# Design review: a nanobody against a Paenibacillus DUF2283 protein

The target was a DUF2283 domain-containing protein from Paenibacillus. The modelled site lay mainly on its β-strands, which presented both aromatic and polar side chains.

Target sequence: MIKYTYDRRILSIQETAAGRDVEFQIEFHEDNGLEAGLLDIQRQFDNNEVITDVMFYSYPHRKHLVVVRQDFYIDFVLALMKQRLLLSVQWE

Starting nanobody: QVQLQESGGGLVQAGGSLRLSCVASGRNASLNQAVWFRQAPGKERKFVAAIARVSTLYAESVKGRFTISRDNAKNTVHLQMNSLKPEDTAVYYCHSEDMRRKVEYWGKGTQVTVSS

Predicted complex (target, then binder):
């Protein structure tokens, strides 16, 4: 099982299981430029050939919904870490 | 192609309730995500609520009063609107995005009018 931590003053992350997908709700609490990291992740996933692996939806007030197929769960979490949106990632 | 059709709009007194429906039809009409927007006269369209397969998101102005839900067997998304206010008066649009095909679908809208 993979676990991660983040600064809750800066962003919120909620996971919801939805069949073979995990739905991430990510909200940035400040306009501090960190949303650009999520856009970079979107570009990385949009450049692959596997259809509907990770889907990104953006809403007003810095709210985002990311639908991640289970096969790409670890890839998405590590992408968040690479963009410095997480503080730590570990196995448990 | 997917076609979206809204229904359930009308005239209601402040404090009242309405339930909007959005039915998706056409080839492969299953929706991964759906959104309600609204547009008051002379203003830009504004986000109201979104639903994925399970997760929901709401604009702050409607949180606690509106509930978005879906019936996947009928390819239908609903917006339950309670405690309606005159500022909720708008045309309400159903929207969905097919990220694989890079296409957007919009309904024609349904009018909601809230009298004081």
């Amino acid at each position: 099982m993979i676990k991660y931590t983040y600064d809750r003053r800066i962003l919120s992350i909620q996971e919801t299981a939805a069949g073979r997908d995990v739905e991430f709700q990510i909200e940035f609490h400040e306009d501090n430029g960190l949303e650009a990291g999520l856009l970079d992740i979107q570009r990385q996933f949009d450049n692959n050939e596997v259809i509907t692996d990770v889907m990104f939806y953006s809403y007003p007030h810095r709210k985002h919904l990311v639908v991640v197929r289970q096969d790409f769960y670890i890839d998405f979490v590590l992408a968040l870490m690479k963009q410095r949106l997480l503080l730590s990632v570990q196995w448990e | 192609q997917v076609q979206l059709q809204e229904s359930g709009g009308g005239l209601v007194q402040a404090g009242g309730s309405l339930r909007l429906s959005c039915v998706a039809s056409g080839r492969n009409a299953s929706l991964n995500q759906a959104v309600w927007f609204r547009q008051a006269p002379g203003k830009e369209r504004k986000f109201v609520a979104a639903i994925a397969r399970v997760s929901t998101l709401y604009a702050e102005s409607v949180k606690g009063r509106f509930t978005i839900s879906r019936d996947n067997a009928k390819n239908t998304v609903h917006l339950q609107m309670n405690s309606l206010k005159p500022e909720d008066t708008a045309v309400y649009y159903c929207h969905s995005e097919d990220m694989r095909r890079k296409v957007e679908y919009w309904g024609k809208g349904t009018q909601v009018t809230v009298s004081s």

All structures and outcomes here were computed, not measured. Numbering is sequential along each chain and follows no antibody scheme.

Initially, the binder's CDR2 lay along target E23 and Q25, CDR1 met target Y57 and Y59, and CDR3 reached target T52, M55 and Y57. Each mutant was compared with its parent, the best design at that point.

## L57->F/R100->S

Binder L57 in CDR2 rested against target Q25, Y59 and K63, while R100 in CDR3 hydrogen-bonded to target T52. For this mutant, predicted association was strongly disfavored relative to the parent. No reliable pose emerged, so contacts could not explain the loss, and the starting design was kept.

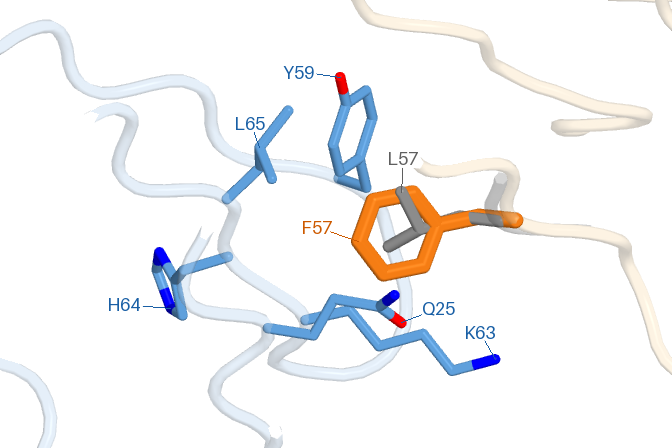
L57->F beside target Q25, Y59 and K63, with the old side chain gray, the new one orange and target residues blue. Here and below, any dashes link polar atoms that lie close in one sampled model; the text goes by what most predictions agree on, which may be fewer bonds.

## N32->P/Q33->V

In CDR1, N32 grazed target Y57, and Q33 lay against that ring while hydrogen-bonding to target Y59. The mutant showed improved predicted binding and became the parent. Binder P32 made no consistent contact, V33 met target Y57 and L65, and framework E60 gained a salt bridge to target K63. Valine may have suited this hydrophobic patch, or proline may have stiffened the loop; their effects were not separated.

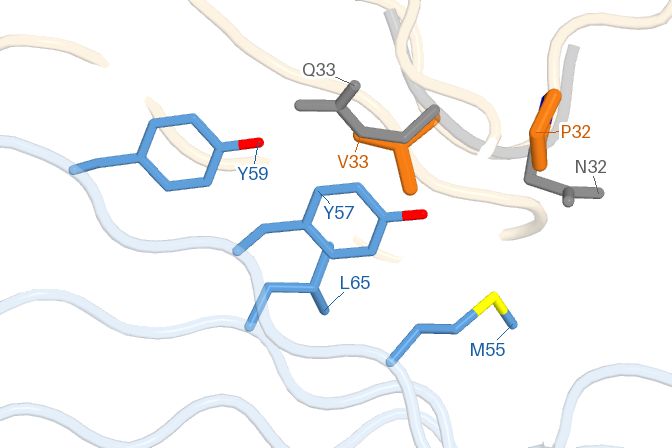
N32->P/Q33->V beside target M55, Y57, Y59 and L65.

## R53->L/S55->G

Both CDR2 residues hydrogen-bonded through their backbones to target E23. Binder R53 also touched target A18, while S55 bonded again to target E23 and touched target Q25. With these replacements, predicted affinity fell sharply, and the parent stayed. The binder adopted another pose, with L53 against target D71 and F72 and both new residues backbone-bonded to target D75. Glycine's flexibility may have unsettled the original CDR2 arrangement.

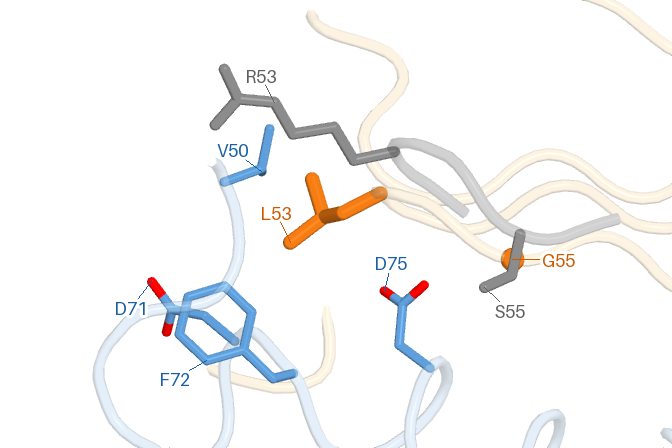
R53->L/S55->G near target D71, F72 and D75, with the old binder laid onto the new pose.

## S55->A/T56->P

Binder S55 engaged target E23 and Q25, whereas its neighbor T56 only brushed the latter. This mutant was predicted to be a stronger binder and became the parent. A55 lacked serine's hydroxyl bond but kept the backbone bond to target E23, P56 added a backbone bond to target Q25, and binder L57 gained packing against target K63 and H64. Proline may have held CDR2 in a shape that matched the target strand, though alanine could also have contributed.

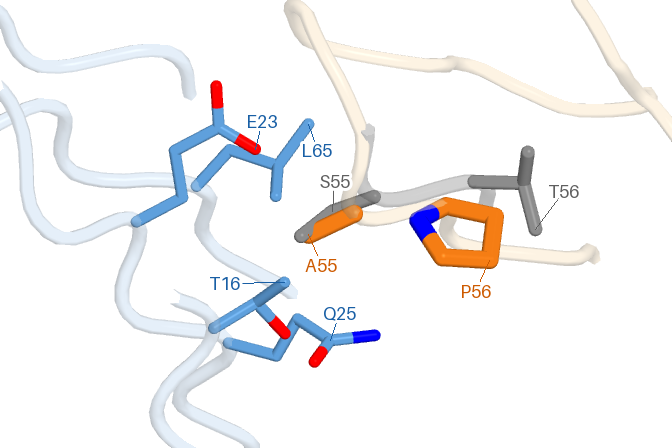
S55->A/T56->P beside target T16, E23, Q25 and L65.

## A55->Y/P56->Q

Binder A55 and P56 supplied backbone bonds to target E23 and Q25. Relative to the parent, this mutant's predicted affinity was greatly lowered, and it was dropped. In a changed pose, Y55 lay among target Q44, F45, D75, L78, A79 and K82, and Q56 skimmed the last of these. Tyrosine probably did not fit where alanine had sat, and proline's restraint was also gone.

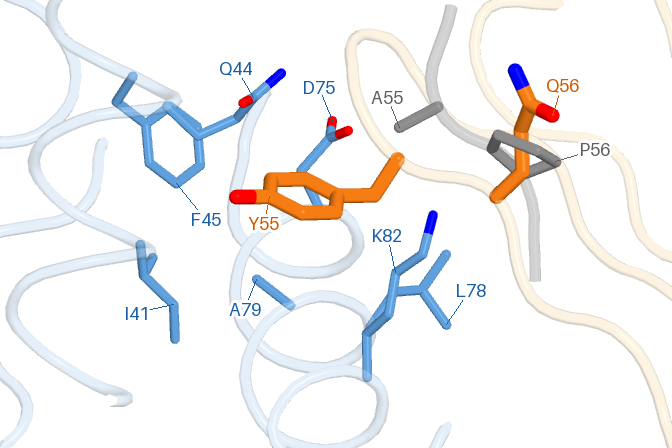
A55->Y/P56->Q near target F45, D75, L78 and K82, with the old binder laid onto the new pose.

## A34->I/M99->K

A34 in CDR1 had no persistent target contact, and M99 in CDR3 lay against target M55 and Y57. With this pair, predicted affinity rose, giving a new parent. K99 still touched target Y57 and hydrogen-bonded to the backbone of target F56, while binder P32 gained contact with target M55. Lysine plausibly combined packing along its chain with a polar anchor at its tip. I34 stayed off the interface but could have helped indirectly.

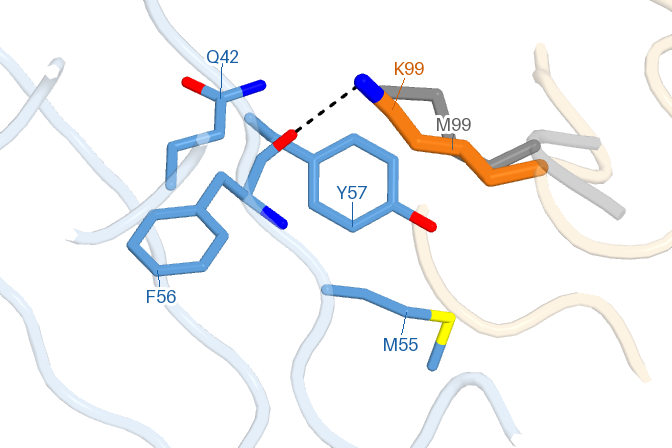
M99->K beside target Q42, M55, F56 and Y57.

## V33->I/L57->P

Binder V33 touched target Y57, and binder L57 nestled among target Q25, Y59, K63, H64 and L65. Modelled association was heavily disfavored, so the parent stood. The mutant could not be placed with confidence. Proline may have removed leucine's broad packing and distorted CDR2 immediately after binder P56.

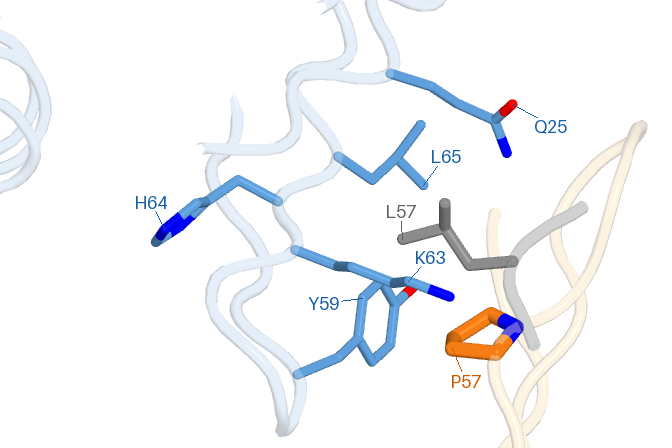
L57->P beside target Q25, Y59, K63, H64 and L65.

## V33->F/L57->Y

Aromatic rings replaced binder V33, on target Y57, and binder L57, which spanned target Q25, Y59 and K63 through L65. The mutant showed much reduced predicted binding and was set aside. F33 reached target Y57, Y59 and L65, but the new tyrosine kept only target Y59 and K63. Binder V35 and E60 also lost their packing against those two residues, suggesting that the added bulk displaced neighboring contacts.

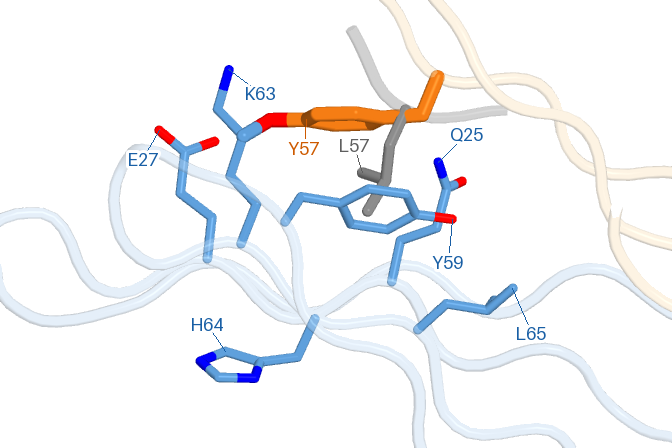
L57->Y beside target Q25, E27, Y59 and K63.

## A55->H/E97->L

Binder A55 was backbone-bonded to target E23 and touched target Q25, while E97 in CDR3 grazed target Y57. When both were replaced, predicted affinity fell steeply, and the parent was retained. There was no dependable pose to inspect, but histidine, like tyrosine, may have been too large for position 55.

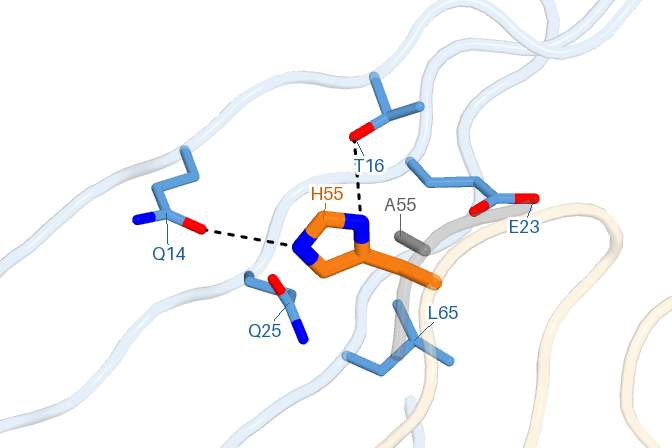
A55->H beside target T16, E23 and Q25.

## E97->L/R100->V

These CDR3 residues made only glancing contacts, E97 with target Y57 and R100 with target I51 and T52. The mutant was predicted to bind about as well as the parent, which stayed. L97 still just reached target Y57, and V100 target T52, consistent with peripheral roles. Tolerance of E97->L here pointed to A55->H as the likelier cause of the preceding loss.

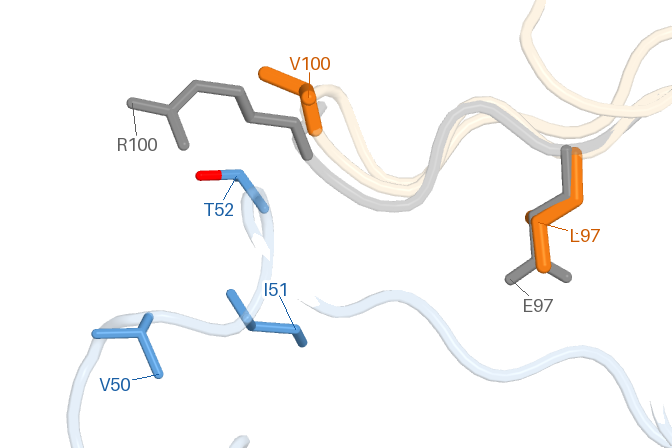
E97->L/R100->V near target V50, I51 and T52.

## L57->I/R100->S

Binder L57 filled the patch around target Q25, Y59 and K63, while R100 skimmed target I51 and T52. Predicted affinity was neither appreciably raised nor lowered, and the parent remained. I57 kept those three partners but not target H64 and L65, and S100 made no lasting contact. Binder Y58 gained a backbone bond to target K63, while V35 lost contact with target Y59. An aliphatic substitute thus seemed acceptable, implicating phenylalanine in the earlier L57->F/R100->S loss, although that parent differed.

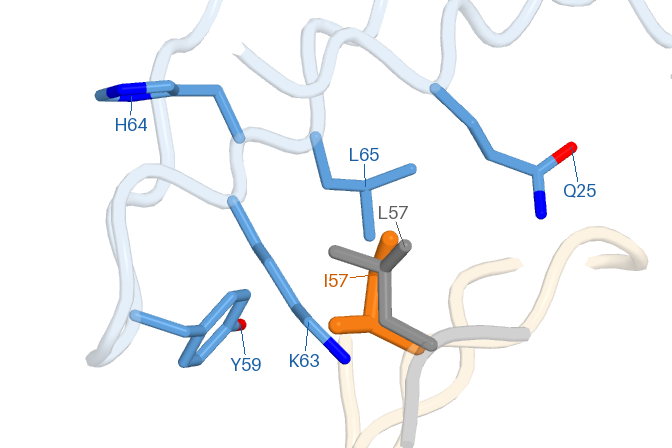
L57->I beside target Q25, Y59, K63, H64 and L65.

## V33->I/R100->K

Binder V33 sat against target Y57, with R100 at the fringe near target I51 and T52. With these replacements, predicted affinity stayed about where it was, and neither was kept. I33 maintained the contact with target Y57, K100 brushed target T52, and binder P32 lost its packing with target M55. Isoleucine appeared to fit, making proline the likelier problem in V33->I/L57->P.

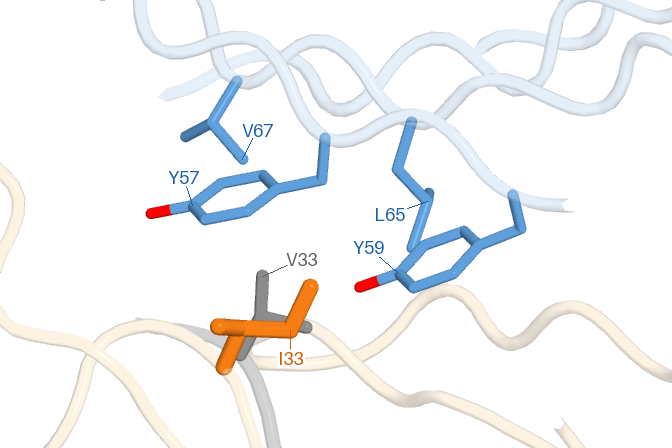
V33->I beside target Y57, Y59, L65 and V67.

## N28->D/P32->A

In CDR1, N28 had no regular partner on the target, and P32 leaned on target M55. Computed association was roughly on par with the parent, which was kept. D28 remained unengaged, and A32 lightly touched target M55 and Y57. The proline ring therefore seemed dispensable in this background.

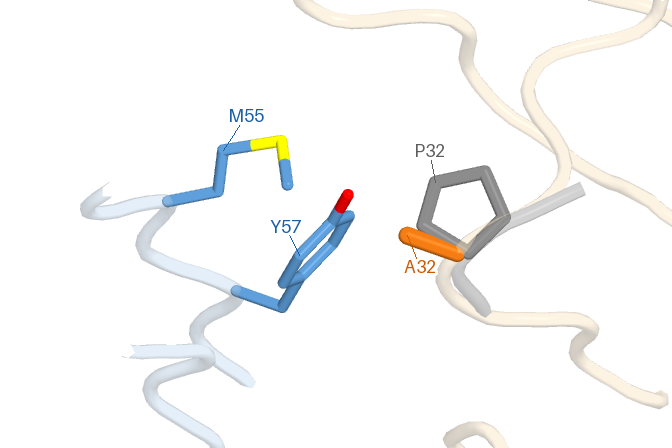
P32->A beside target M55 and Y57.

## V35->W/L57->Y

V35 in CDR1 shared target Y59 with binder L57, which also contacted target Q25 and K63 through L65. The mutant showed greatly reduced predicted binding and was discarded. W35 met target Y57 and Y59. The new tyrosine bonded to the backbone of target P60 but again lost target Q25, H64 and L65, and binder E60 no longer lay against target K63. This reinforced the suspicion that rings fit binder position 57 poorly, though tryptophan may have added crowding.

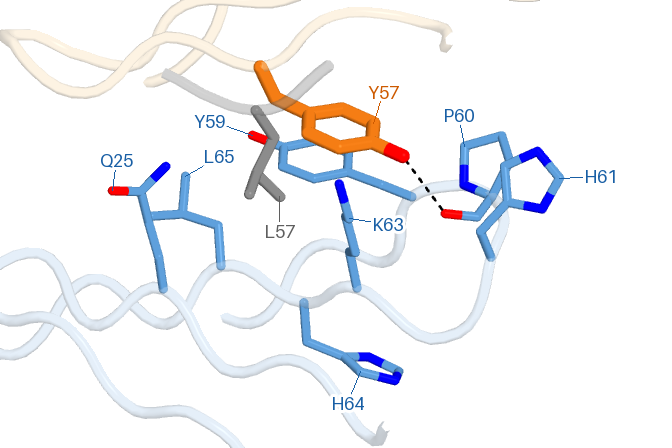
L57->Y beside target Q25, Y59, P60 and K63.

## V33->D/K99->L

Binder V33 and K99 both contacted target Y57, and K99 also bonded to the backbone of target F56. Once they were replaced, predicted affinity dropped far below that of the parent, which stayed. No trustworthy pose resulted. Aspartate may have been costly to bury against an aromatic ring, and leucine could not supply lysine's side-chain hydrogen bond.

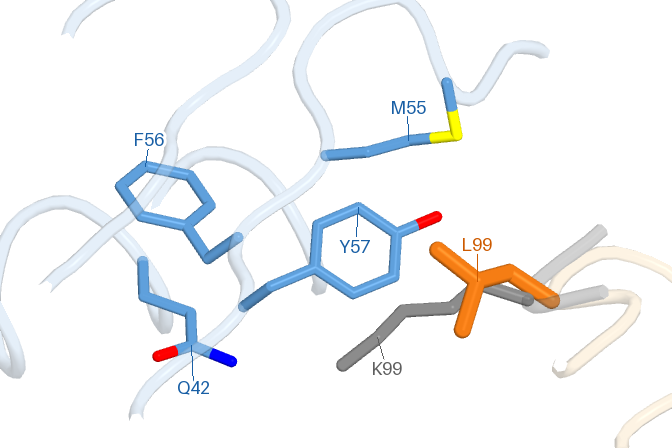
K99->L near target M55, F56 and Y57, with the mutant laid onto the parent's pose.

## R53->Y/R100->Y

Binder R53 held target E23 through a backbone bond, and R100 made marginal contact with target I51 and T52. The mutant was predicted to be about as effective as the parent and was not adopted. Y53 preserved the backbone bond, and Y100 settled against target I51. Arginine thus seemed unnecessary at position 53, casting more suspicion on glycine in R53->L/S55->G.

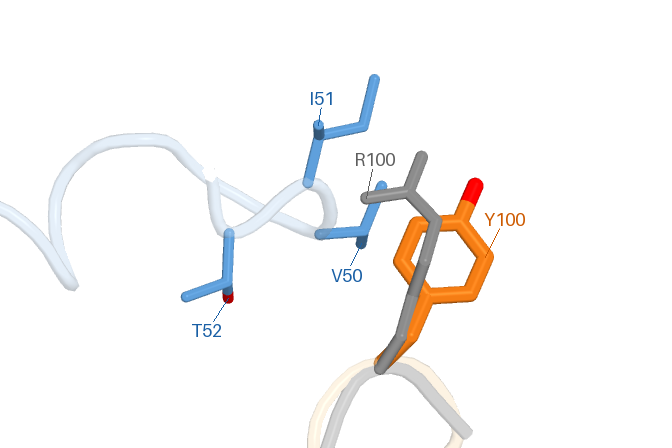
R100->Y beside target V50, I51 and T52.

## N32->P/Q33->V/A34->I/S55->A/T56->P/M99->K

The best design carried these six replacements. It was predicted to bind far better than the starting nanobody, with a confidently modelled interface.

Final sequence: QVQLQESGGGLVQAGGSLRLSCVASGRNASLPVIVWFRQAPGKERKFVAAIARVAPLYAESVKGRFTISRDNAKNTVHLQMNSLKPEDTAVYYCHSEDKRRKVEYWGKGTQVTVSS

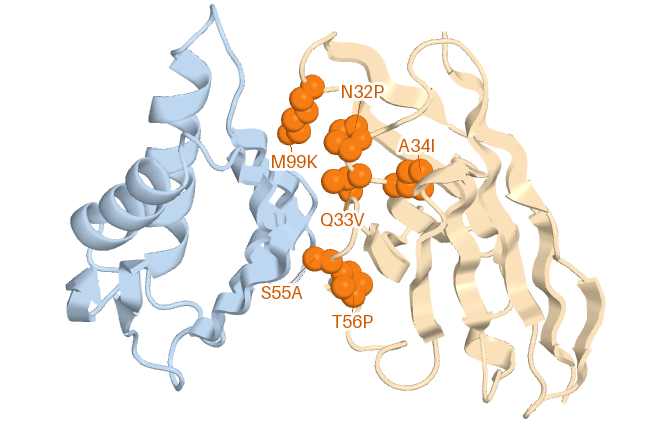
The whole final complex, with the target pale blue, the binder pale orange and side chains that differ from the start as orange spheres.

The predictions favored a CDR2 whose backbone at positions 53 to 56 bonded to target E23 and Q25, with small alanine at 55, proline at 56, and V54 against target T16 and A18. Binder position 57 did best with leucine or isoleucine. Target Y57 was well served by valine or isoleucine at binder position 33 and by lysine at 99, which also reached the backbone of target F56. Binder V35, F47 and A50 covered target Y59. Binder positions 28, 32, 97 and 100 accepted changes without predicted gain, as did 53 with tyrosine.

Because replacements came in pairs, individual preferences remain inferences. The predictions argued against glycine or bulky rings at binder position 55, aromatics or proline at 57, and, less clearly, aspartate or phenylalanine at 33, tryptophan at 35 and leucine at 99. Overall, they favored compact aliphatic side chains around the target's two tyrosines, with the CDR2 backbone bonds left intact.